Side-chain replacements in a minibinder against a Serratia tail assembly chaperone

The starting design was a 75-residue minibinder that laid its third and fourth helices across a patch of helices and loops on a Serratia tail assembly chaperone. All structures and binding outcomes here were computed, and none was measured.

Target: MNQYGPFKLYTPLPGTPAGEMANRIKAQFICTPDKQDWYELQKSFARNTLKVVYAENGVITQASDDASTLWPVDASVAEIPTEQIPKGFALPLAGADWQYNGQRVVPRVYTPEEQRAMAERRKQALMAEAESVLAPLERAVRLGMATNGEKSRLNAWEIYSVKLSRVDTNNAEWPTKPE

Starting design: GASREALARVFRELEPRFKELSEEEMAAALVEEAGVRSERAAEYVALMVRFLEEYGPKAMERQLPVIISVVADDD

Here is the predicted structure of the unmutated complex.
Amino acid sequence: MNQYGPFKLYTPLPGTPAGEMANRIKAQFICTPDKQDWYELQKSFARNTLKVVYAENGVITQASDDASTLWPVDASVAEIPTEQIPKGFALPLAGADWQYNGQRVVPRVYTPEEQRAMAERRKQALMAEAESVLAPLERAVRLGMATNGEKSRLNAWEIYSVKLSRVDTNNAEWPTKPE
Amino acid sequence: GASREALARVFRELEPRFKELSEEEMAAALVEEAGVRSERAAEYVALMVRFLEEYGPKAMERQLPVIISVVADDD
Repeated sequence: MNQYGPFKLYTPLPGTPAGEMANRIKAQFICTPDKQDWYELQKSFARNTLKVVYAENGVITQASDDASTLWPVDASVAEIPTEQIPKGFALPLAGADWQYNGQRVVPRVYTPEEQRAMAERRKQALMAEAESVLAPLERAVRLGMATNGEKSRLNAWEIYSVKLSRVDTNNAEWPTKPE
Repeated sequence: GASREALARVFRELEPRFKELSEEEMAAALVEEAGVRSERAAEYVALMVRFLEEYGPKAMERQLPVIISVVADDD
């Protein structure tokens, strides 16, 4: 199992091809603490392995079978043999649901604070959606232009919005969205 | 000087064709379509062709916003 990093921006040695490109066109380069350049290092990876970019806390933020698509600045890279790719892992990486534990790609474990923050974001997104549904219905009722269907829908979304506003993000129980 | 928007457009057009076009043709495109000064266009093309040959198109794509800024600010 090969792992490298963390990678940081650096200035390649003057007089080298990389140094010339960094100086003349400000091309950016990253390297490991022992000065292994990312563009050179990726040449040593096998074609049939998964490469994962992981943060200091292990959370995988980028992944590809082609290292040239990755940019692991302020992060580390592990080369994962095909037989060690867990079930349910797929490319392209869709979110932050996986972590590297120093040996294997495993499902991410969220802290209680992270869980609360995730619930808060969901609550705010759902409240914003509810507001966008409610506004035209409220306008139609206020102007005396609402159909009976619109009045019924308004009532259902008002109840949903009130329940949603009361969701405790430390122990979230989500109300069912109206039709 | 050179427009960042025009540079981005020209570089996107040239990158997939860099093996088909001469460096002179690419430099002319930078001058004519993006307003790069003629005395600098050849140098930029040569450096970018070398970068593409050494590191490939995906590495170039990663660096392109920085390169565009340098070229646009060069007066």

The binder's Tyr44, Leu47, Ile67 and Val70 gathered around target Ile25, while its Phe51 and Tyr55 met target Phe29 and Tyr39. Binder Gln63 and Arg62 supplied hydrogen bonds, and binder Glu43 and Glu54 formed salt bridges with target Arg24 and Lys43, respectively.

Each variant was made from the best design so far, called the parent. Residues below belong to the binder unless marked as the target's.

1. F51L and V66M replaced Phe51, which touched target Met21, Ala27, Phe29 and Tyr39, and Val66, which touched target Lys26. Predicted affinity held about level, and the parent was kept. Met66 still met target Lys26, but Leu51 reached only target Met21, and Glu54 lost its salt bridge. A smaller hydrophobic residue at 51 seemed tolerable, at least alongside Met66.

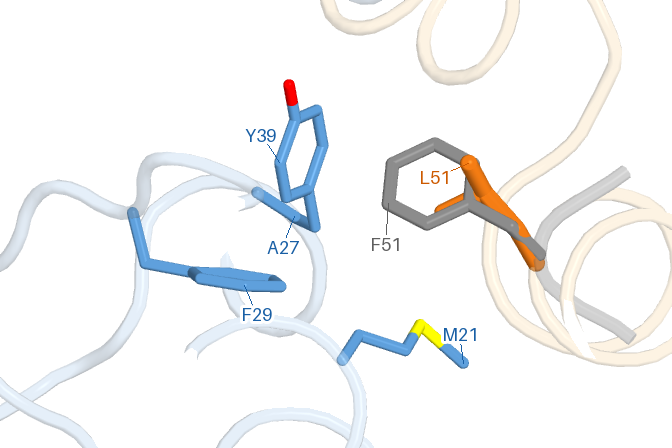
F51L among target Met21, Ala27, Phe29 and Tyr39, with the old side chain gray, the new one orange and target residues blue. These views use one predicted model apiece and draw its polar contacts as dashes; only those that persist from model to model count as bonds in the text.

2. L47V shortened the leucine lying against target Arg24 and Ile25, and F51R replaced the ring beside target Met21 and Tyr39. Predicted affinity fell sharply, and the variant could not be placed reliably on the target. Putting a charge in a largely nonpolar site was a likely cost, though the shorter valine may have contributed.

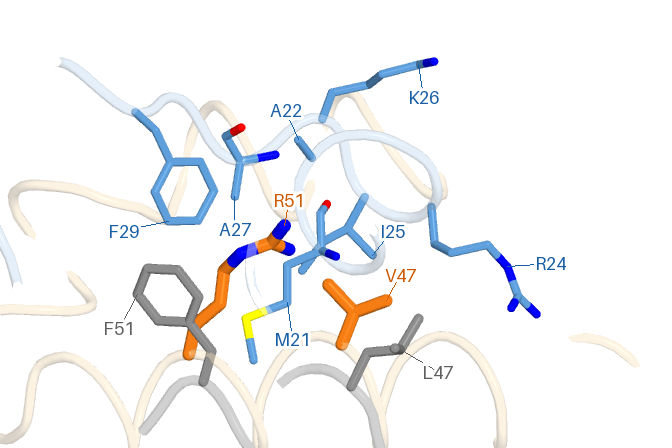
F51R and L47V overlaid on the parent's pose, near target Met21, Arg24, Ile25 and Phe29.

3. A59N and M60L changed neighbors on helix 4, where Ala59 touched target Tyr39 and Met60 had no lasting target contact. Predicted affinity rose, and this variant became the parent. Asn59 stayed against target Tyr39, reached target Ser68 and hydrogen-bonded to target Gln42, while Leu60 remained off the interface. A small amide plausibly suited this polar spot, although the two replacements were not tested separately.

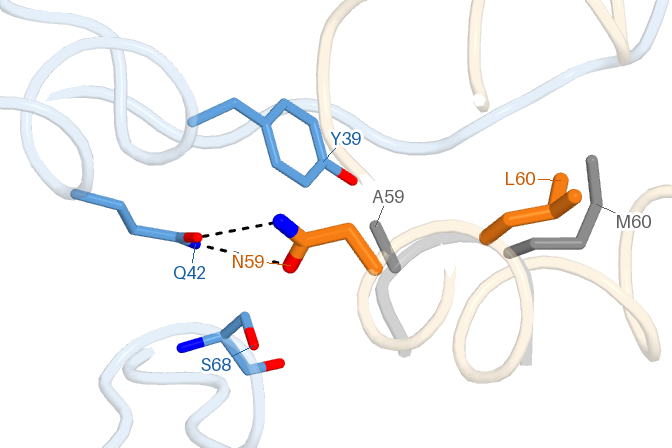
A59N and M60L with target Tyr39, Gln42 and Ser68.

4. Y55I replaced the helix 3 tyrosine resting on target Met21, Phe29 and Tyr39, and N59S shortened the partner of target Gln42. The result was a large fall in predicted affinity, with no dependable binding pose. Isoleucine probably could not cover the same surface as the ring, and serine may have been too short to keep the hydrogen bond.

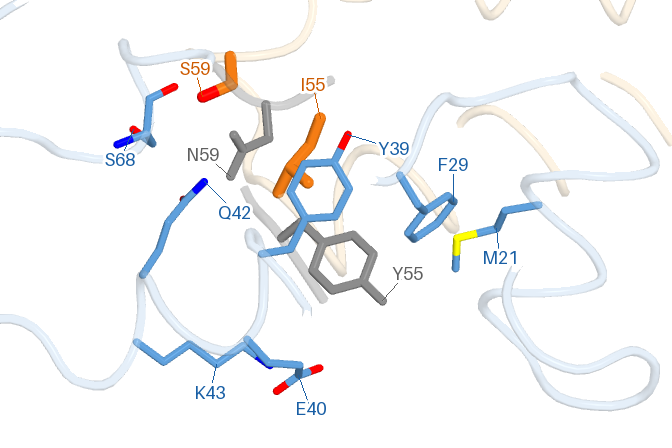
Y55I and N59S overlaid on the parent's pose, near target Met21, Phe29, Tyr39 and Gln42.

5. Y44R and K58R put arginine in place of Tyr44, which touched target Ile25, and Lys58, which in this parent formed a salt bridge with target Asp66 and lay against target Ser68 and Thr69. Predicted affinity fell steeply, leaving the binder's placement uncertain. Because K58R preserved the charge, trading an aromatic ring for a charged group beside target Ile25 seemed the likelier cause.

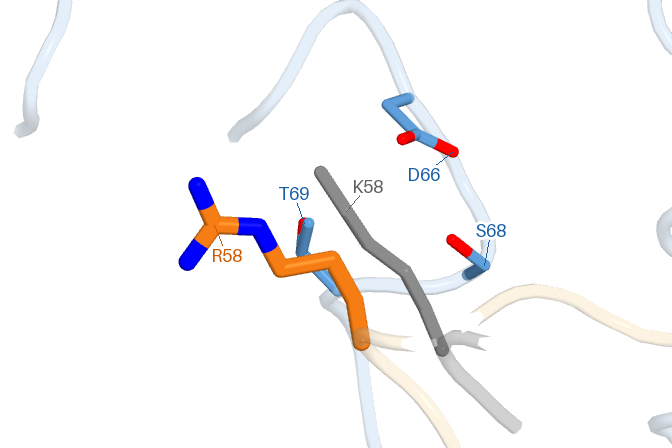
K58R with target Asp66, Ser68 and Thr69.

6. R50I and Y55V altered helix 3 at Arg50, which met target Pro17 and Met21, and Tyr55, which met target Met21, Phe29 and Tyr39. Predicted affinity fell far below the parent's, and no convincing complex emerged. Loss of the ring at 55 may again have mattered, and two beta-branched residues could also have weakened the helix.

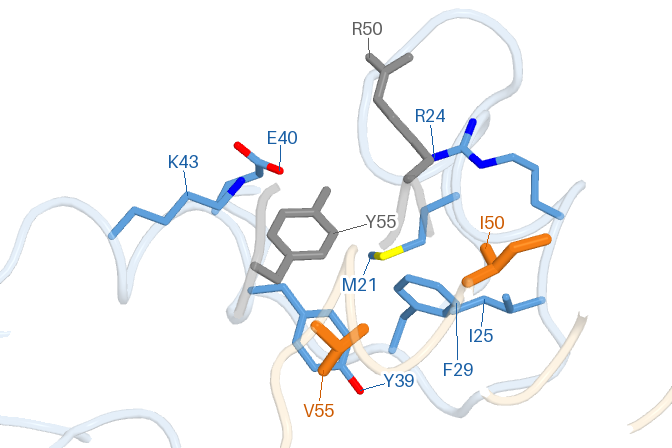
Y55V and R50I with target Met21, Arg24, Phe29 and Tyr39.

7. N59Y and R62F introduced aromatic rings where Asn59 hydrogen-bonded to target Gln42 and where Arg62 bonded to the backbone of target Thr69 and leaned on target Trp71. A steep fall in predicted affinity followed, without a trustworthy pose. Phenylalanine's side chain cannot donate arginine's hydrogen bond, and tyrosine may have crowded position 59.

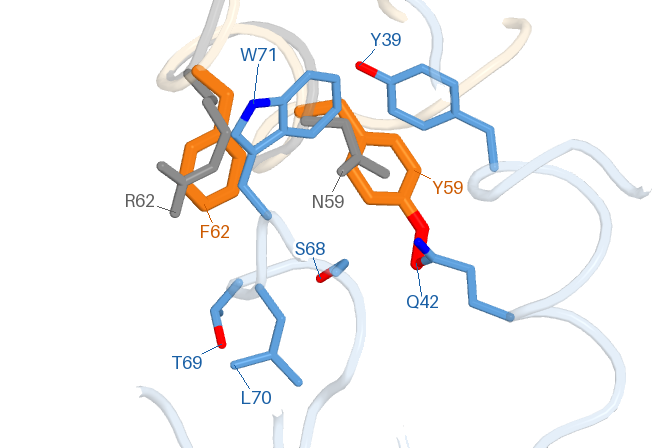
N59Y and R62F with target Tyr39, Gln42, Thr69 and Trp71.

8. N59D made the partner of target Gln42 acidic, and Q63P replaced a glutamine that hydrogen-bonded to target Tyr39 and the backbone of target Gln28. Predicted affinity fell heavily, and the binding mode was unresolved. Proline lacks glutamine's hydrogen-bonding groups and probably distorted helix 4, so the effect of aspartate could not be read separately.

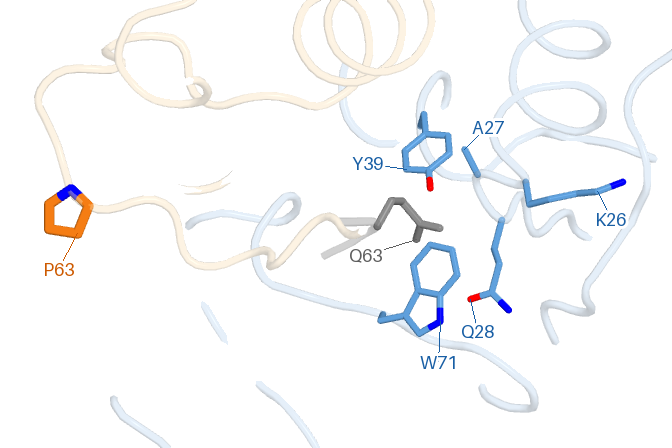
Q63P overlaid on the parent's pose, near target Ala27, Gln28 and Tyr39.

9. F51L and Q63L put leucines in place of the ring touching target Met21, Ala27 and Tyr39 and the amide bonded to target Gln28 and Tyr39. Predicted affinity fell by a wide margin, with no reliable placement. Since F51L had been tolerated in variant 1, albeit in another background, suspicion rested mainly on the lost hydrogen bonds of Gln63.

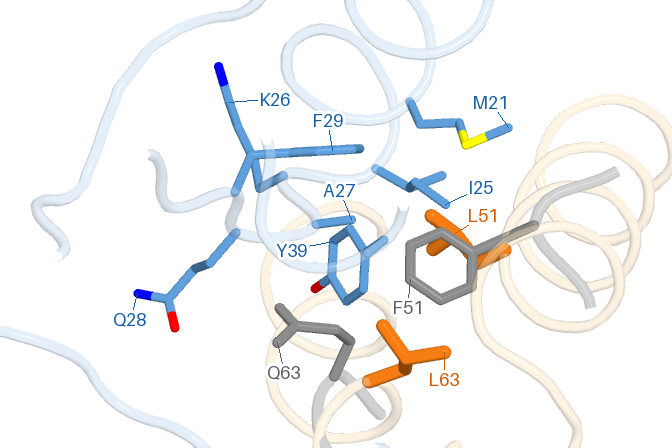
Q63L and F51L overlaid on the parent's pose, near target Met21, Ala27, Gln28 and Tyr39.

10. N59Y and I67Y placed tyrosines on helix 4, where Asn59 sat among target Tyr39, Gln42 and Ser68 and Ile67 touched target Ile25. The pair brought a large fall in predicted affinity and no credible pose. Either ring might have been too bulky to let the helix lie against the target.

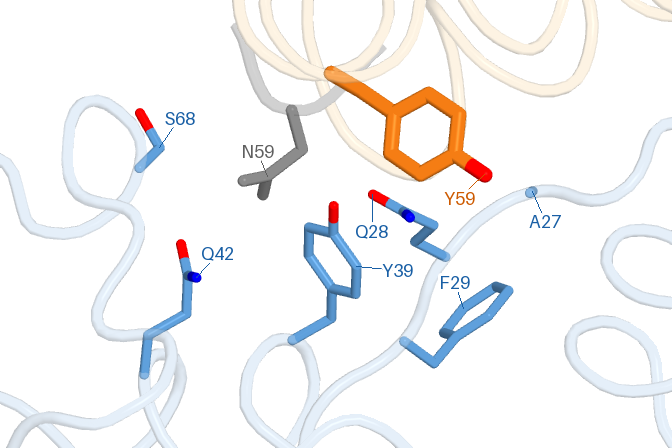
N59Y with target Phe29, Tyr39, Gln42 and Ser68.

11. Y44Q removed the ring beside target Ile25, while N59F put one where the amide had bonded to target Gln42. Predicted affinity fell greatly, and the complex was too uncertain to assign contacts. Less nonpolar cover at 44, or added bulk without a hydrogen bond at 59, could have been responsible.

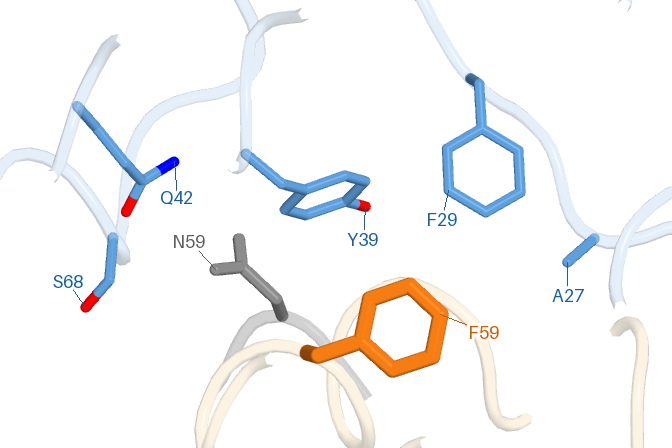
N59F with target Ala27, Phe29, Tyr39, Gln42 and Ser68.

12. R40H replaced a helix 3 arginine close to the like-charged target Arg24, and V70A trimmed a helix 4 valine touching target Lys26. Predicted affinity rose, and both replacements were carried forward. His40 made no lasting target contact, and Ala70 still met target Lys26. Glu43 now rested against target Arg24, and Val66 against target Gln28. Relief of charge repulsion was a plausible reason, though the smaller residue at 70 may also have eased the fit.

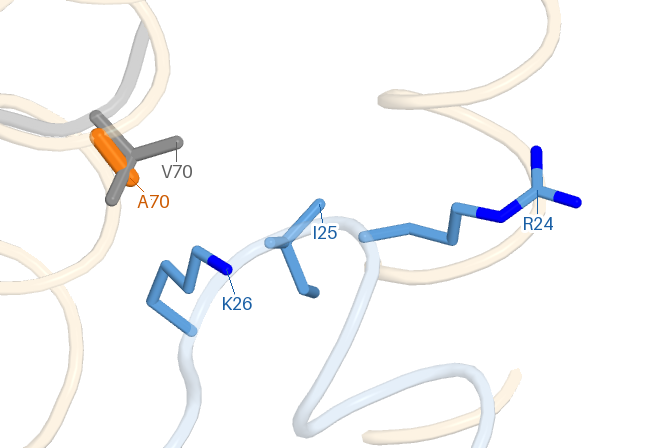
V70A with target Arg24, Ile25 and Lys26.

13. L47T and F51P changed Leu47, then touching target Glu20, Arg24 and Ile25, and Phe51, touching target Met21, Ala27 and Tyr39. Predicted affinity fell sharply, and the binder had no well-defined position. Proline probably disrupted helix 3, while threonine offered less nonpolar surface than leucine.

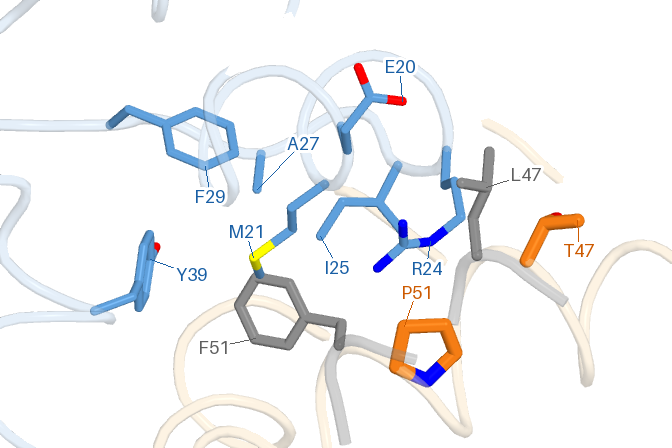
F51P and L47T with target Met21, Arg24, Ile25 and Tyr39.

14. N59L and Q63T replaced the amides that hydrogen-bonded to target Gln42 and to target Gln28 and Tyr39, respectively. There was a large fall in predicted affinity, and no pose could be trusted. Leucine has no polar side-chain group and threonine is shorter than glutamine, so both sets of bonds were probably lost.

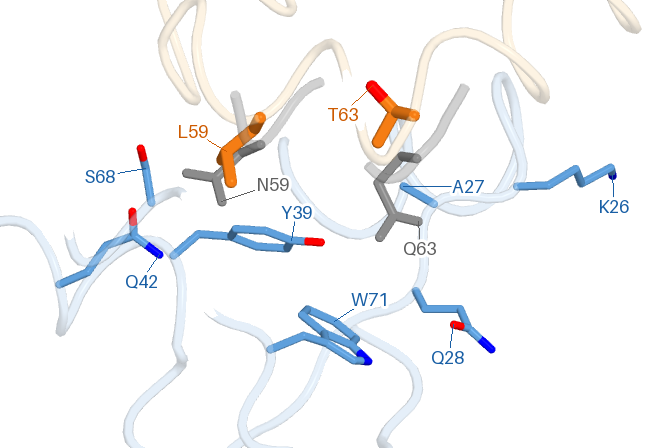
N59L and Q63T with target Gln28, Tyr39, Gln42 and Ser68.

15. L14F and E15I changed two helix 1 residues, neither in regular contact with the target. Predicted affinity rose, making this variant the parent. Phe14 and Ile15 also stayed off the interface, so contacts did not explain the gain. An effect on the binder's own fold was possible.

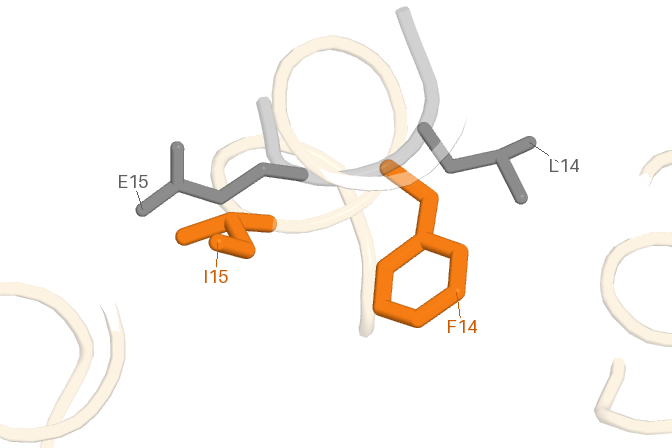
L14F and E15I, with no target residue near enough to be drawn.

16. L47Y and I67F enlarged Leu47, which lay on target Glu20, Arg24 and Ile25, and Ile67, which also met target Ile25. Predicted affinity fell steeply. Both rings kept the old contacts, with Tyr47 adding target Met21 and Phe67 adding target Ala27, but Tyr44 lost target Ile25 and Arg50 lost target Pro17. The larger side chains appeared to gain their contacts by displacing neighbors.

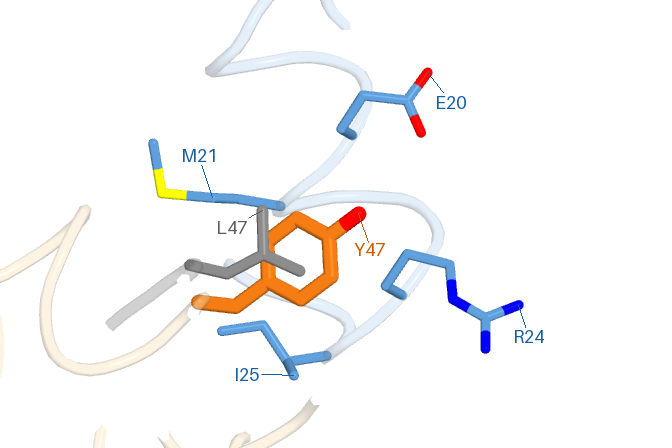
L47Y with target Glu20, Met21, Arg24 and Ile25.

17. F51V shrank the residue facing target Met21, Ala27 and Tyr39, and K58L replaced the lysine paired with target Asp66. Predicted affinity fell a long way, with no reliable bound arrangement. Valine probably left the nonpolar site underfilled, and leucine could not sustain the salt bridge.

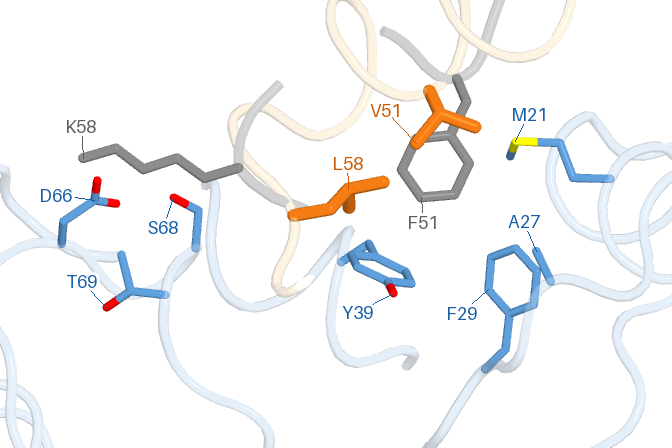
F51V and K58L with target Met21, Tyr39, Asp66 and Thr69.

The best design was variant 15, which carried L14F, E15I, R40H, A59N, M60L and V70A. Its predicted affinity was far above that of the starting design, and its interface was modelled with confidence.

Final design: GASREALARVFREFIPRFKELSEEEMAAALVEEAGVRSEHAAEYVALMVRFLEEYGPKNLERQLPVIISAVADDD

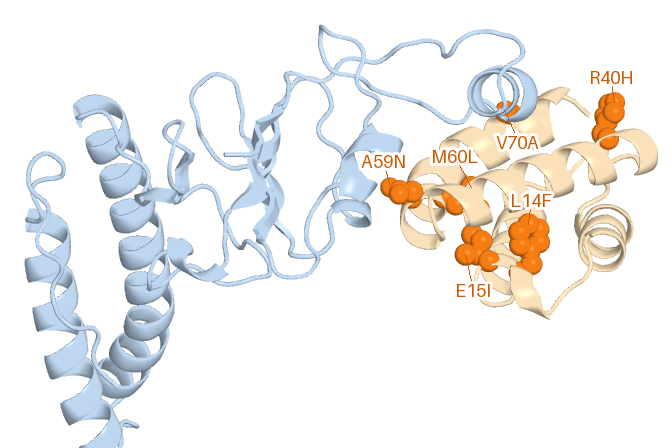
The whole final complex, with the target pale blue, the binder pale orange and side chains that differ from the start as orange spheres.

Because replacements came in pairs, the preferences at single positions remained inferences. The predictions favored nonpolar cover for target Ile25, from Tyr44 and medium-sized aliphatic residues at 47 and 67. Against the patch formed by target Met21, Phe29 and Tyr39, they favored an aromatic residue at 55 and phenylalanine, or perhaps leucine, at 51. Beside that patch they favored amides, with Asn59 bonding to target Gln42 and Gln63 to target Tyr39 and the backbone of target Gln28.

At the rim, the best model paired Glu43, Glu54 and Lys58 with target Arg24, Lys43 and Asp66, respectively, kept Arg62 against target Thr69 and Trp71, and had a small residue at 70 and no arginine at 40. The predictions disfavored variants with proline in the contact helices, arginine at 44 or 51, aromatic rings at 47, 59 or 67, beta-branched residues at 55, or no amide at 63.